Designing a nanobody against a Persicobacter DinB family protein

The surface this nanobody covers on its target, a DinB family protein from Persicobacter, is made of strands bordered by part of a helix and nearby loops. It mixes hydrophobic side chains with charged and polar ones.

Target sequence: MKALFEDIFQYHLQFNEMIGQQLKENNLLQGQEMQLYCHLLNAHQIWNARILHQAATPLHQLLDIDACFALNEQNHRETQEILAQRNLEQTIIYDNSTGDLFHHSLREILFHISNHHTHHRGQIAFMLRQQNVQPLPTDYIFYKRAQQSA

Starting nanobody: QVQLQQSGGGLVQAGGSLRLSCAASGRISSNSIMGWFRQAPGKEREFVGGILVNKDKTTYADSVRGRFTISRDDAKATVYLQMNSLKPEDTAVYYCATEEEKDVDLIQEDGAIWGQGTQVTVSS

Modelled complex:
């Protein structure tokens, strides 16, 4: 299970970088695409910070593109630390902003983080088409195929 | 020395009820969450239920939902686990847990502060 998550989060690191470069190259740094890009990175940092007992970024903060690239790298390093040091089957008990209480395994939370990246990259790809920008292929299978050509 | 002091266990026949207590030295409000866990012989520890103390909000493992209820008494700094319709598979050592005094609103099972454990035995 840990090895699968290590591979999946390597995929997210690389494909977040790729989408960020596409936003930069097409001067799409002031629109909703950029807001969603910041959001998916902020959401990842918030979970890492909770687990690591560190300060969290605001969920809706706006970052410039170079700060986003740095945050993507930081999120990756912190998630790899969590994977190396923590029991994936341990229970995490937490509340939300309305005071409702939840419990999930660390494994389920890591899967949520992964799914959240995929969800928002899909939204960004749709918005790129609306801006007449051909989105690069971001499906997980393209990441795996590239590993075979090395 | 800060402790979670547990009481209320024992032997009961299947279908019976027990109430477990977990009293904190001082008030629990420092992190606002208290959890209950259990460990049966030869098995890993598992989550039972939790309470967000300031809001009286609870969550439960599927195996105990509808049978177990968590409540609190702030005046006594005590959290209770009411266990009804007990089954032999509920036989375990039960632990209460809370996070250290930190400014996080979450309990991680690894690194929590634990009570001493209370044996519950349900005979068939």
């Amino acid at each position: 299970m840990k090895a699968l998550f290590e591979d999946i989060f390597q995929y997210h690191l690389q494909f977040n970088e790729m989408i960020g470069q596409q936003l930069k190259e097409n001067n799409l740094l002031q629109g909703q695409e950029m807001q969603l890009y910041c959001h998916l990175l902020n959401a990842h940092q918030i979970w890492n910070a909770r687990i690591l007992h560190q300060a969290a970024t605001p969920l809706h903060q706006l970052l410039d593109i170079d700060a986003c690239f740095a945050l993507n790298e930081q999120n990756h390093r912190e998630t790899q630390e969590i994977l190396a040091q923590r029991n994936l089957e341990q229970t995490i008990i937490y509340d939300n902003s309305t005071g409702d209480l939840f419990h999930h395994s660390l494994r389920e939370i890591l899967f949520h983080i992964s799914n959240h990246h995929t969800h928002h990259r899909g939204q960004i790809a749709f918005m790129l088409r609306q801006q007449n920008v051909q989105p690069l292929p971001t499906d997980y299978i393209f990441y795996k195929r590239a590993q075979q050509s090395a | 020395q800060v402790q979670l002091q547990q009481s209320g266990g024992g032997l009961v026949q299947a279908g019976g009820s027990l109430r477990l207590s977990c009293a904190a030295s001082g008030r629990i409000s420092s992190n606002s969450i208290m959890g209950w866990f259990r460990q049966a012989p030869g098995k890993e520890r598992e989550f039972v239920g939790g309470i967000l103390v300031n809001k009286d909000k609870t969550t439960y493992a599927d195996s105990v939902r509808g049978r177990f209820t968590i409540s609190r008494d702030d005046a006594k700094a005590t959290v209770y686990l009411q266990m009804n319709s007990l089954k032999p598979e509920d036989t375990a050592v039960y632990y209460c847990a809370t996070e250290e005094e930190k400014d996080v609103d979450l309990i991680q099972e690894d690194g929590a502060i634990w009570g001493q454990g209370t044996q519950v035995t349900v005979s068939s």

Residues are numbered sequentially along each chain, without an antibody numbering scheme. All structures and binding outcomes here come from computation, and none has been measured. Each variant is made from, and compared with, the best design so far, called the baseline.

1. Problem: What is the effect of proline in place of Asp110, in the binder's CDR3 loop? Solution: The mutation is predicted to be very harmful. Asp110 rests against target Gln90 and hydrogen-bonds to it through the backbone, whereas the variant cannot be placed reliably on the target. Proline restricts the backbone and has neither an amide hydrogen nor a charge, and any of these differences could matter.

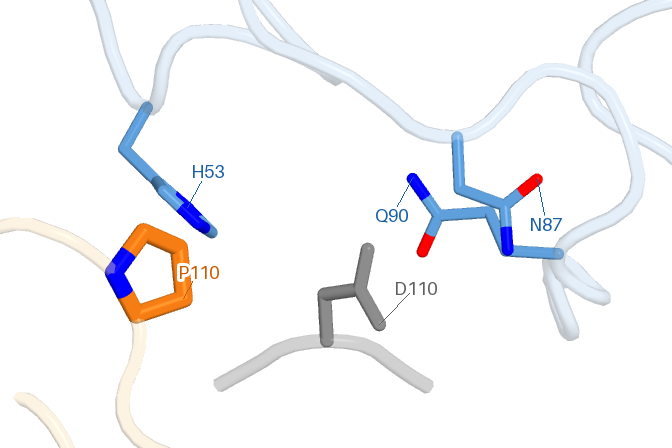
Proline (orange) in place of Asp110 (gray), overlaid on the baseline pose, with target His53, Asn87 and Gln90 in blue. Here and below, any dashes link polar atoms that lie close in one sampled model; some don't hold up in repeat predictions, and the text doesn't count them.

2. Problem: How does the binder fare with leucine in place of Glu99, also in CDR3? Solution: It becomes a far poorer predicted binder. Glu99 only grazes target His53, yet with leucine no dependable binding arrangement emerges. So slight a contact does not explain the loss.

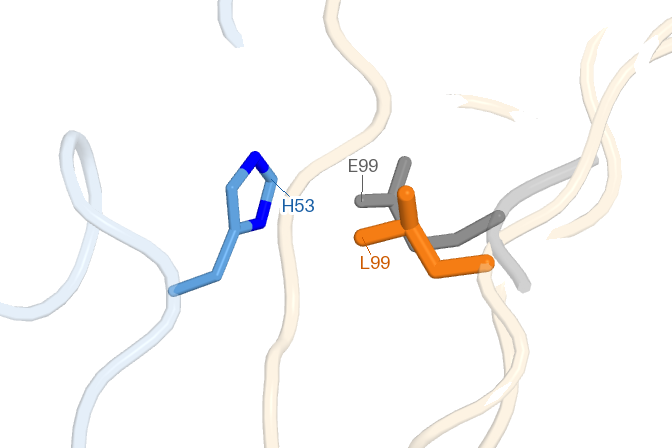
Leucine in place of Glu99, with target His53.

3. Problem: What follows from phenylalanine in place of Lys57, in the binder's CDR2? Solution: This is predicted to be strongly harmful. Lys57 forms a salt bridge with target Asp100, which an uncharged ring cannot reproduce. Losing that pairing is a plausible cause, although the variant's position is too uncertain to show what the ring does.

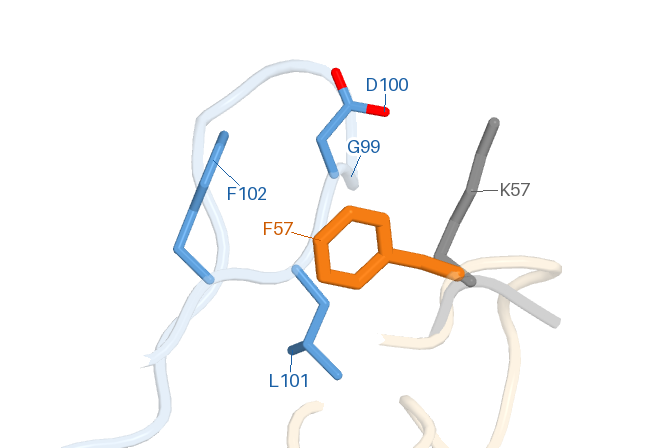
Phenylalanine in place of Lys57, overlaid on the baseline pose near target Gly99, Asp100, Leu101 and Phe102.

4. Problem: How does valine in place of Thr58, in CDR2, compare with the baseline? Solution: The variant is a much poorer predicted binder. Thr58 just brushes target Leu101, and the variant yields no trustworthy complex. Valine is similar in shape but lacks the hydroxyl; the contacts do not reveal why that should cost so much.

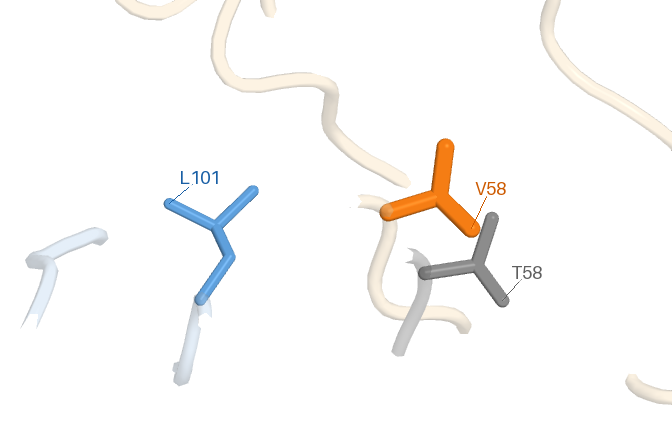
Valine in place of Thr58, with target Leu101.

5. Problem: What happens with leucine in place of Glu109, in CDR3? Solution: The predicted harm is large. Glu109 hydrogen-bonds to target Gln90 and Thr91, pairing backbone to backbone with the latter, while its side chain also reaches the Thr91 backbone. Leucine cannot make that side-chain bond, which may be why the variant has no well-defined placement.

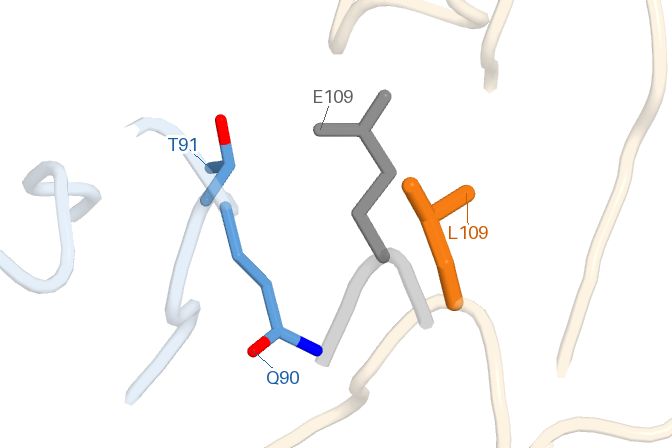
Leucine in place of Glu109, with target Gln90 and Thr91.

6. Problem: What does glutamate in place of Leu106, in CDR3, do to the design? Solution: It makes a far poorer predicted binder. Leu106 nestles against target Arg50, Ile92 and Tyr94, whereas the glutamate's contacts cannot be assigned with confidence. Despite the nearby arginine, this patch probably prefers a hydrophobic group, since shielding a carboxylate from water is costly.

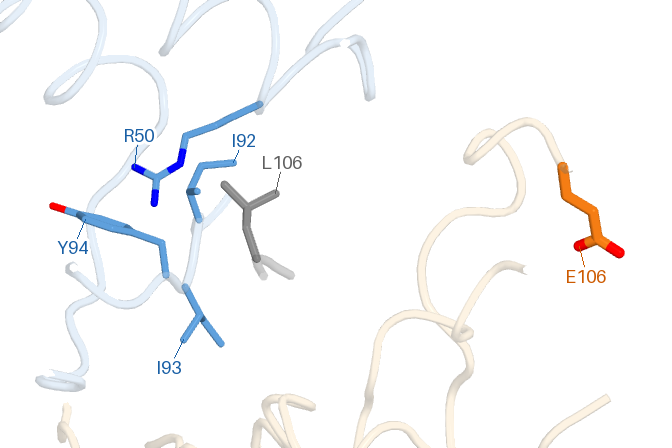
Glutamate in place of Leu106, overlaid on the baseline pose near target Arg50, Ile92, Ile93 and Tyr94.

7. Problem: How does the design respond to methionine in place of Thr59, in CDR2? Solution: The mutation is predicted to be very harmful, so the starting design is still the baseline. Thr59 lies against target Leu101, Phe102 and His103 and hydrogen-bonds to the histidine. The variant's binding mode is unresolved, but a longer side chain without a hydroxyl may fit this spot badly.

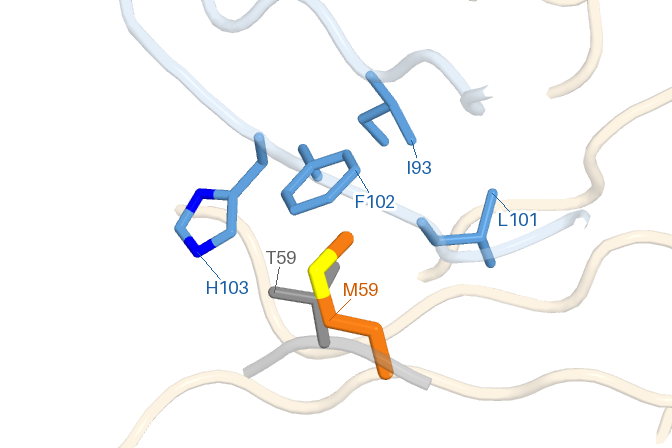
Methionine in place of Thr59, with target Ile93, Leu101, Phe102 and His103.

8. Problem: What is the effect of leucine in place of Ile107, in CDR3? Solution: It is predicted to be helpful, and this variant becomes the baseline. Both residues touch target Ile93 and pair with its backbone. Elsewhere, binder Gln108 and Asp110 gain hydrogen bonds to target Gln90, and Asp110 also bonds to the backbone of target Asn87, while binder Phe37 loses contact with Ile93. Moving the side-chain branch away from the backbone may let the neighboring residues settle more favorably.

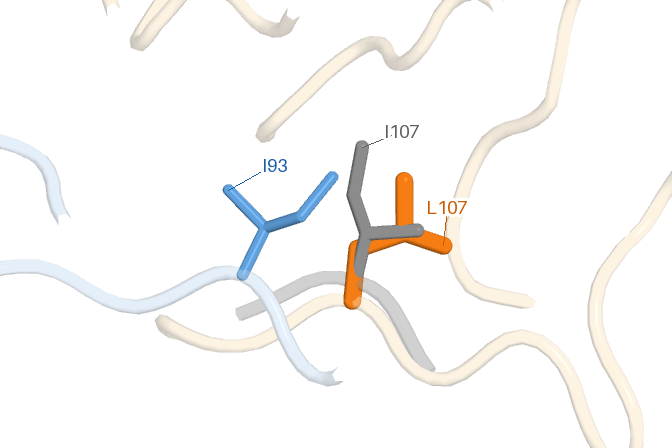
Leucine in place of Ile107, with target Ile93.

9. Problem: What comes of arginine in place of Lys55, in CDR2? Solution: The mutation is predicted to be harmless but brings no clear gain, so it is not kept. Either side chain sits against target Gly99, although binder Asp105 loses a backbone hydrogen bond to target Arg50. The two long, positive residues appear interchangeable in this baseline.

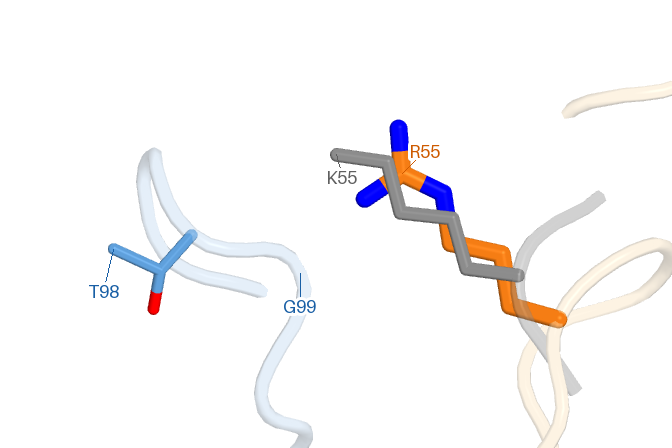
Arginine in place of Lys55, with target Thr98 and Gly99.

10. Problem: How does the binder fare with tyrosine in place of Asp110, in CDR3? Solution: It is a much poorer predicted binder. In the baseline, Asp110 hydrogen-bonds with target Arg86, Asn87 and Gln90, whereas tyrosine merely leans on Arg86. Binder Glu109 also loses its hold on Gln90, and binder Asp105 its backbone bond to target Arg50. The bulky ring seems to disrupt a polar network, and new packing between binder Gln108 and target His53 does not compensate.

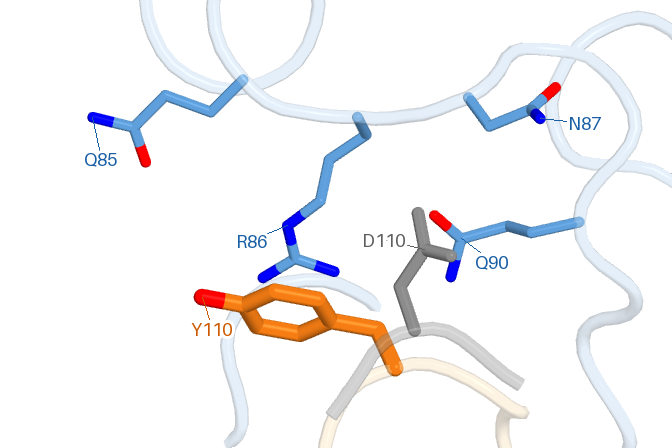
Tyrosine in place of Asp110, with target Gln85, Arg86, Asn87 and Gln90.

11. Problem: What happens with tyrosine in place of Leu107, in CDR3? Solution: This is predicted to be highly harmful. Leu107 contacts target Ile93 and pairs with its backbone, but the variant finds no convincing position. Since isoleucine and leucine are both accommodated, the larger, more polar ring may be a poor fit beside the paired backbones.

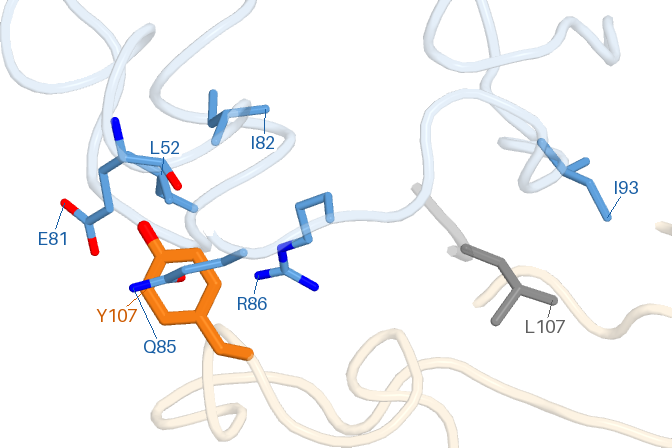
Tyrosine in place of Leu107, overlaid on the baseline pose, with target residues including Ile82, Arg86 and Ile93.

12. Problem: How does asparagine in place of Asp110, in CDR3, compare with the baseline? Solution: The variant is a far poorer predicted binder. Its complex is too uncertain to tell whether the bonds to target Arg86, Asn87 and Gln90 survive. Asparagine keeps aspartate's shape but, like proline and tyrosine, lacks the carboxylate. That group therefore seems important, perhaps as a hydrogen-bond acceptor near the positive Arg86.

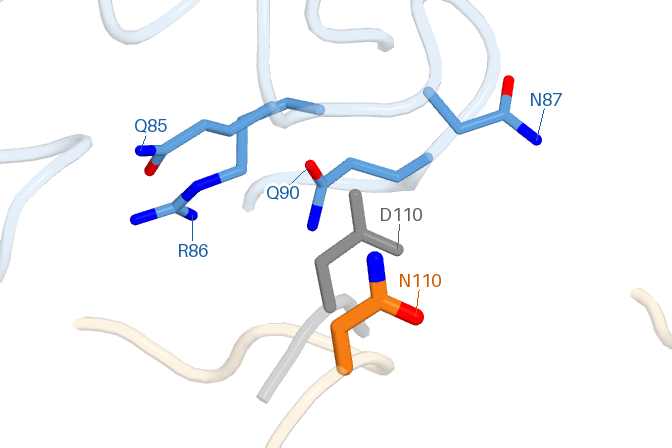
Asparagine in place of Asp110, with target Gln85, Arg86, Asn87 and Gln90.

13. Problem: What does aspartate in place of Glu101, in CDR3, do? Solution: Predicted binding is essentially unchanged, and the baseline stays. Glu101 rests on target His53, which the shorter aspartate scarcely reaches, and binder Asp105 loses its backbone bond to target Arg50. Neither contact appears decisive.

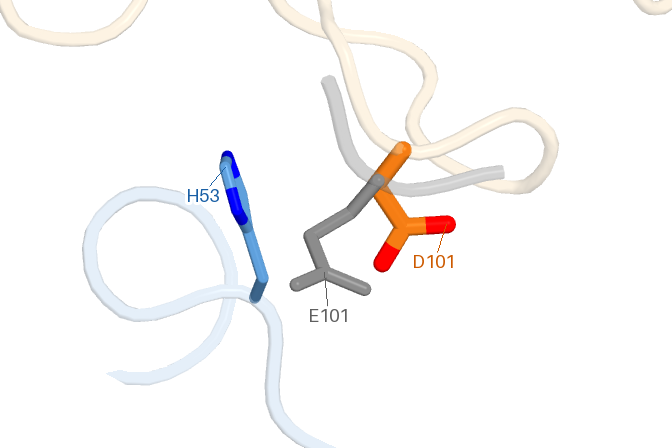
Aspartate in place of Glu101, with target His53.

14. Problem: What follows from valine in place of Glu99, in CDR3? Solution: The mutation is predicted to be harmless, though it is not carried forward. In this baseline Glu99 touches and hydrogen-bonds to target His53, while valine makes no lasting contact. Binder Glu101, Gln108 and Glu109 also lose interactions, perhaps offset as binder Phe37 regains target Ile93 and binder Asp110 forms a salt bridge with target Arg86. Glutamate thus seems dispensable here, and the harm from leucine, tried on an earlier baseline, remains unexplained.

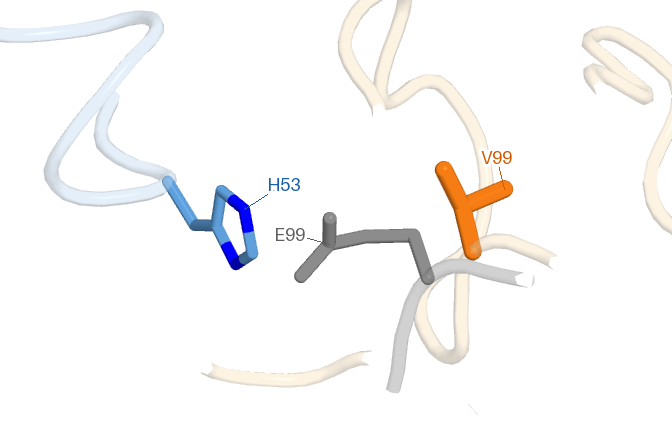
Valine in place of Glu99, with target His53.

15. Problem: What is the effect of glutamate in place of Leu52, in the binder's CDR2? Solution: It is predicted to be severely harmful. Leu52 lies against target Asp95, Gly99 and Leu101, and with glutamate no reliable complex is obtained. A negative charge so close to Asp95 is likely to be repelled.

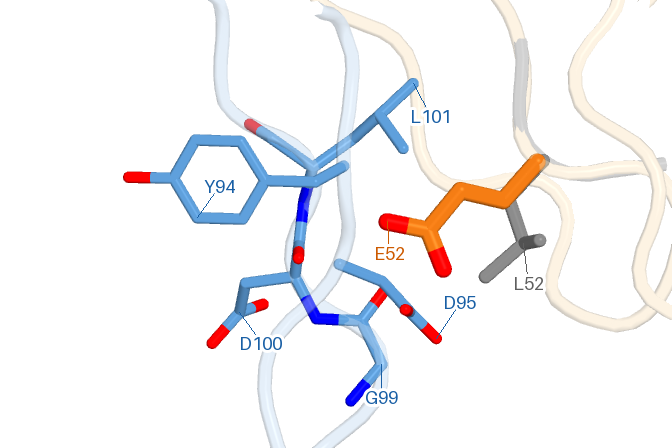
Glutamate in place of binder Leu52, overlaid on the baseline pose near target Asp95, Gly99, Asp100 and Leu101.

16. Problem: What is the effect of arginine in place of Leu52, at the same CDR2 position? Solution: The variant is a better predicted binder and becomes the baseline, retaining Leu107. Arg52 trades leucine's packing for a salt bridge with target Asp95, and binder Lys55 now pairs with Asp95 too. Binder Phe37 gains contact with target Thr91, while binder Ile33 leaves target Tyr94 and binder Asp105 and Asp110 shed hydrogen bonds to target Arg50 and Gln90, respectively. Together with the glutamate result, this suggests that complementing the charge of Asp95 outweighs those losses.

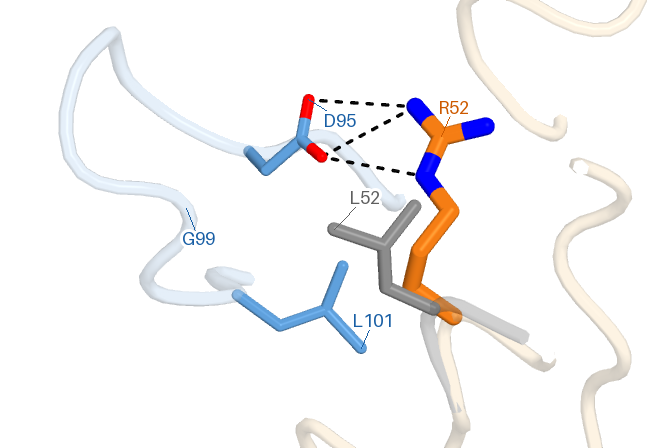
Arginine in place of binder Leu52, with target Asp95, Gly99 and Leu101.

17. Problem: How does the design respond to glycine in place of Asp56, in CDR2? Solution: The change is predicted to be neutral and is not adopted. Neither residue holds a steady contact with the target. The salt bridge from binder Lys55 to target Asp95 disappears, suggesting that it is expendable while Arg52 is present.

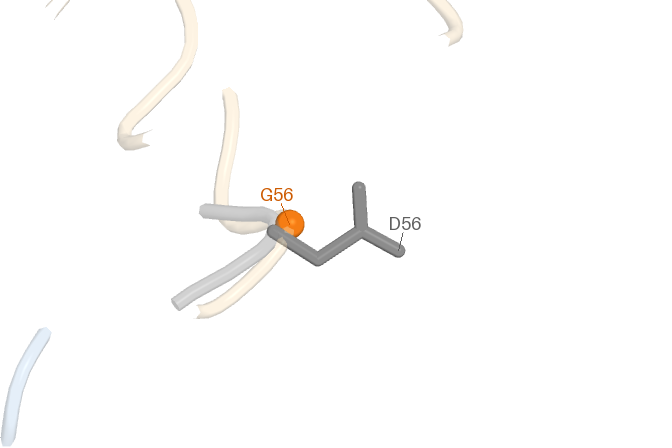
Glycine in place of Asp56, with no target residue close enough to be drawn.

18. Problem: What happens with proline in place of Val104, in CDR3? Solution: It is predicted to be harmless without helping, so the baseline stands. Neither valine in this baseline nor proline consistently touches the target, which may explain the tolerance. Binder Gln108 swaps a hydrogen bond from target Gln90 to Arg86, and binder Glu109 gains one to target Thr91.

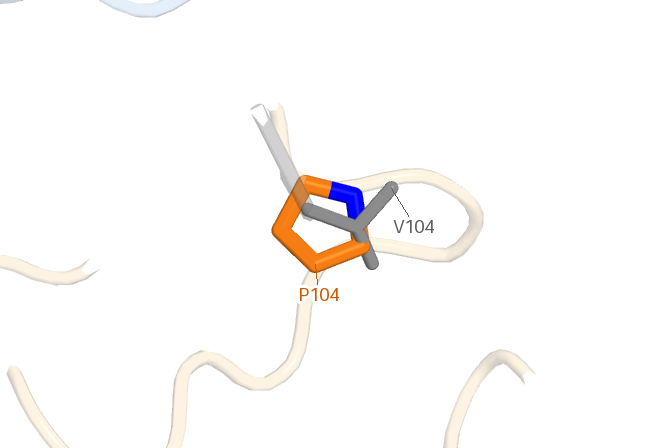
Proline in place of Val104, with no target residue near enough to be shown.

The best design overall carries leucine in place of Ile107 and arginine in place of Leu52. It is a far better predicted binder than the starting nanobody, and its interface is modelled with moderate confidence.

Final nanobody: QVQLQQSGGGLVQAGGSLRLSCAASGRISSNSIMGWFRQAPGKEREFVGGIRVNKDKTTYADSVRGRFTISRDDAKATVYLQMNSLKPEDTAVYYCATEEEKDVDLLQEDGAIWGQGTQVTVSS

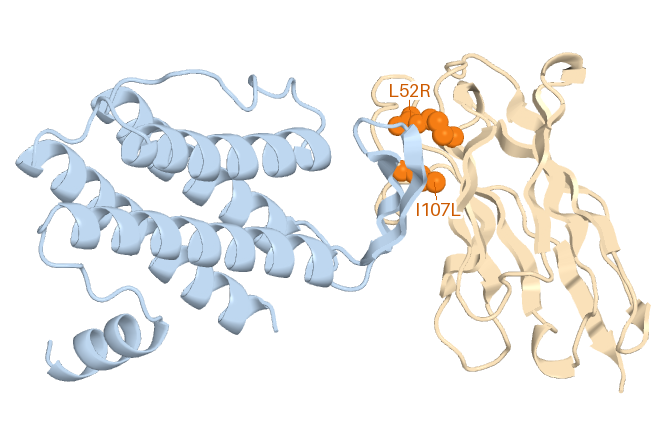
The whole final complex, with the target pale blue, the binder pale orange and the changed side chains, Arg52 and Leu107, as orange spheres.

Against this target, the predictions favor a CDR3 that pairs backbone to backbone with target Thr91 and Ile93. Along that stretch they favor aliphatic side chains at binder positions 106 and 107, with leucine the best of those tried, followed by hydrogen-bonding acids, Glu109 and Asp110, near target Gln90. In CDR2 they favor positive residues opposite the target's aspartates, Arg52 for Asp95 and Lys57 for Asp100, and a small polar Thr59 against target His103. Binder Ile33, Phe37, Phe47, Asp105 and Gln108 also line the modelled interface, but their importance is untested.

The predictions argue against negative charge at binder positions 52 and 106, aromatic rings at 57 and 107, and replacing Thr58, Thr59, Glu109 or Asp110, where even the look-alike residues tried at 58 and 110 are costly. Position 99 gives mixed results, while 55, 56, 101 and 104 tolerate the mutations tried without any clear predicted gain.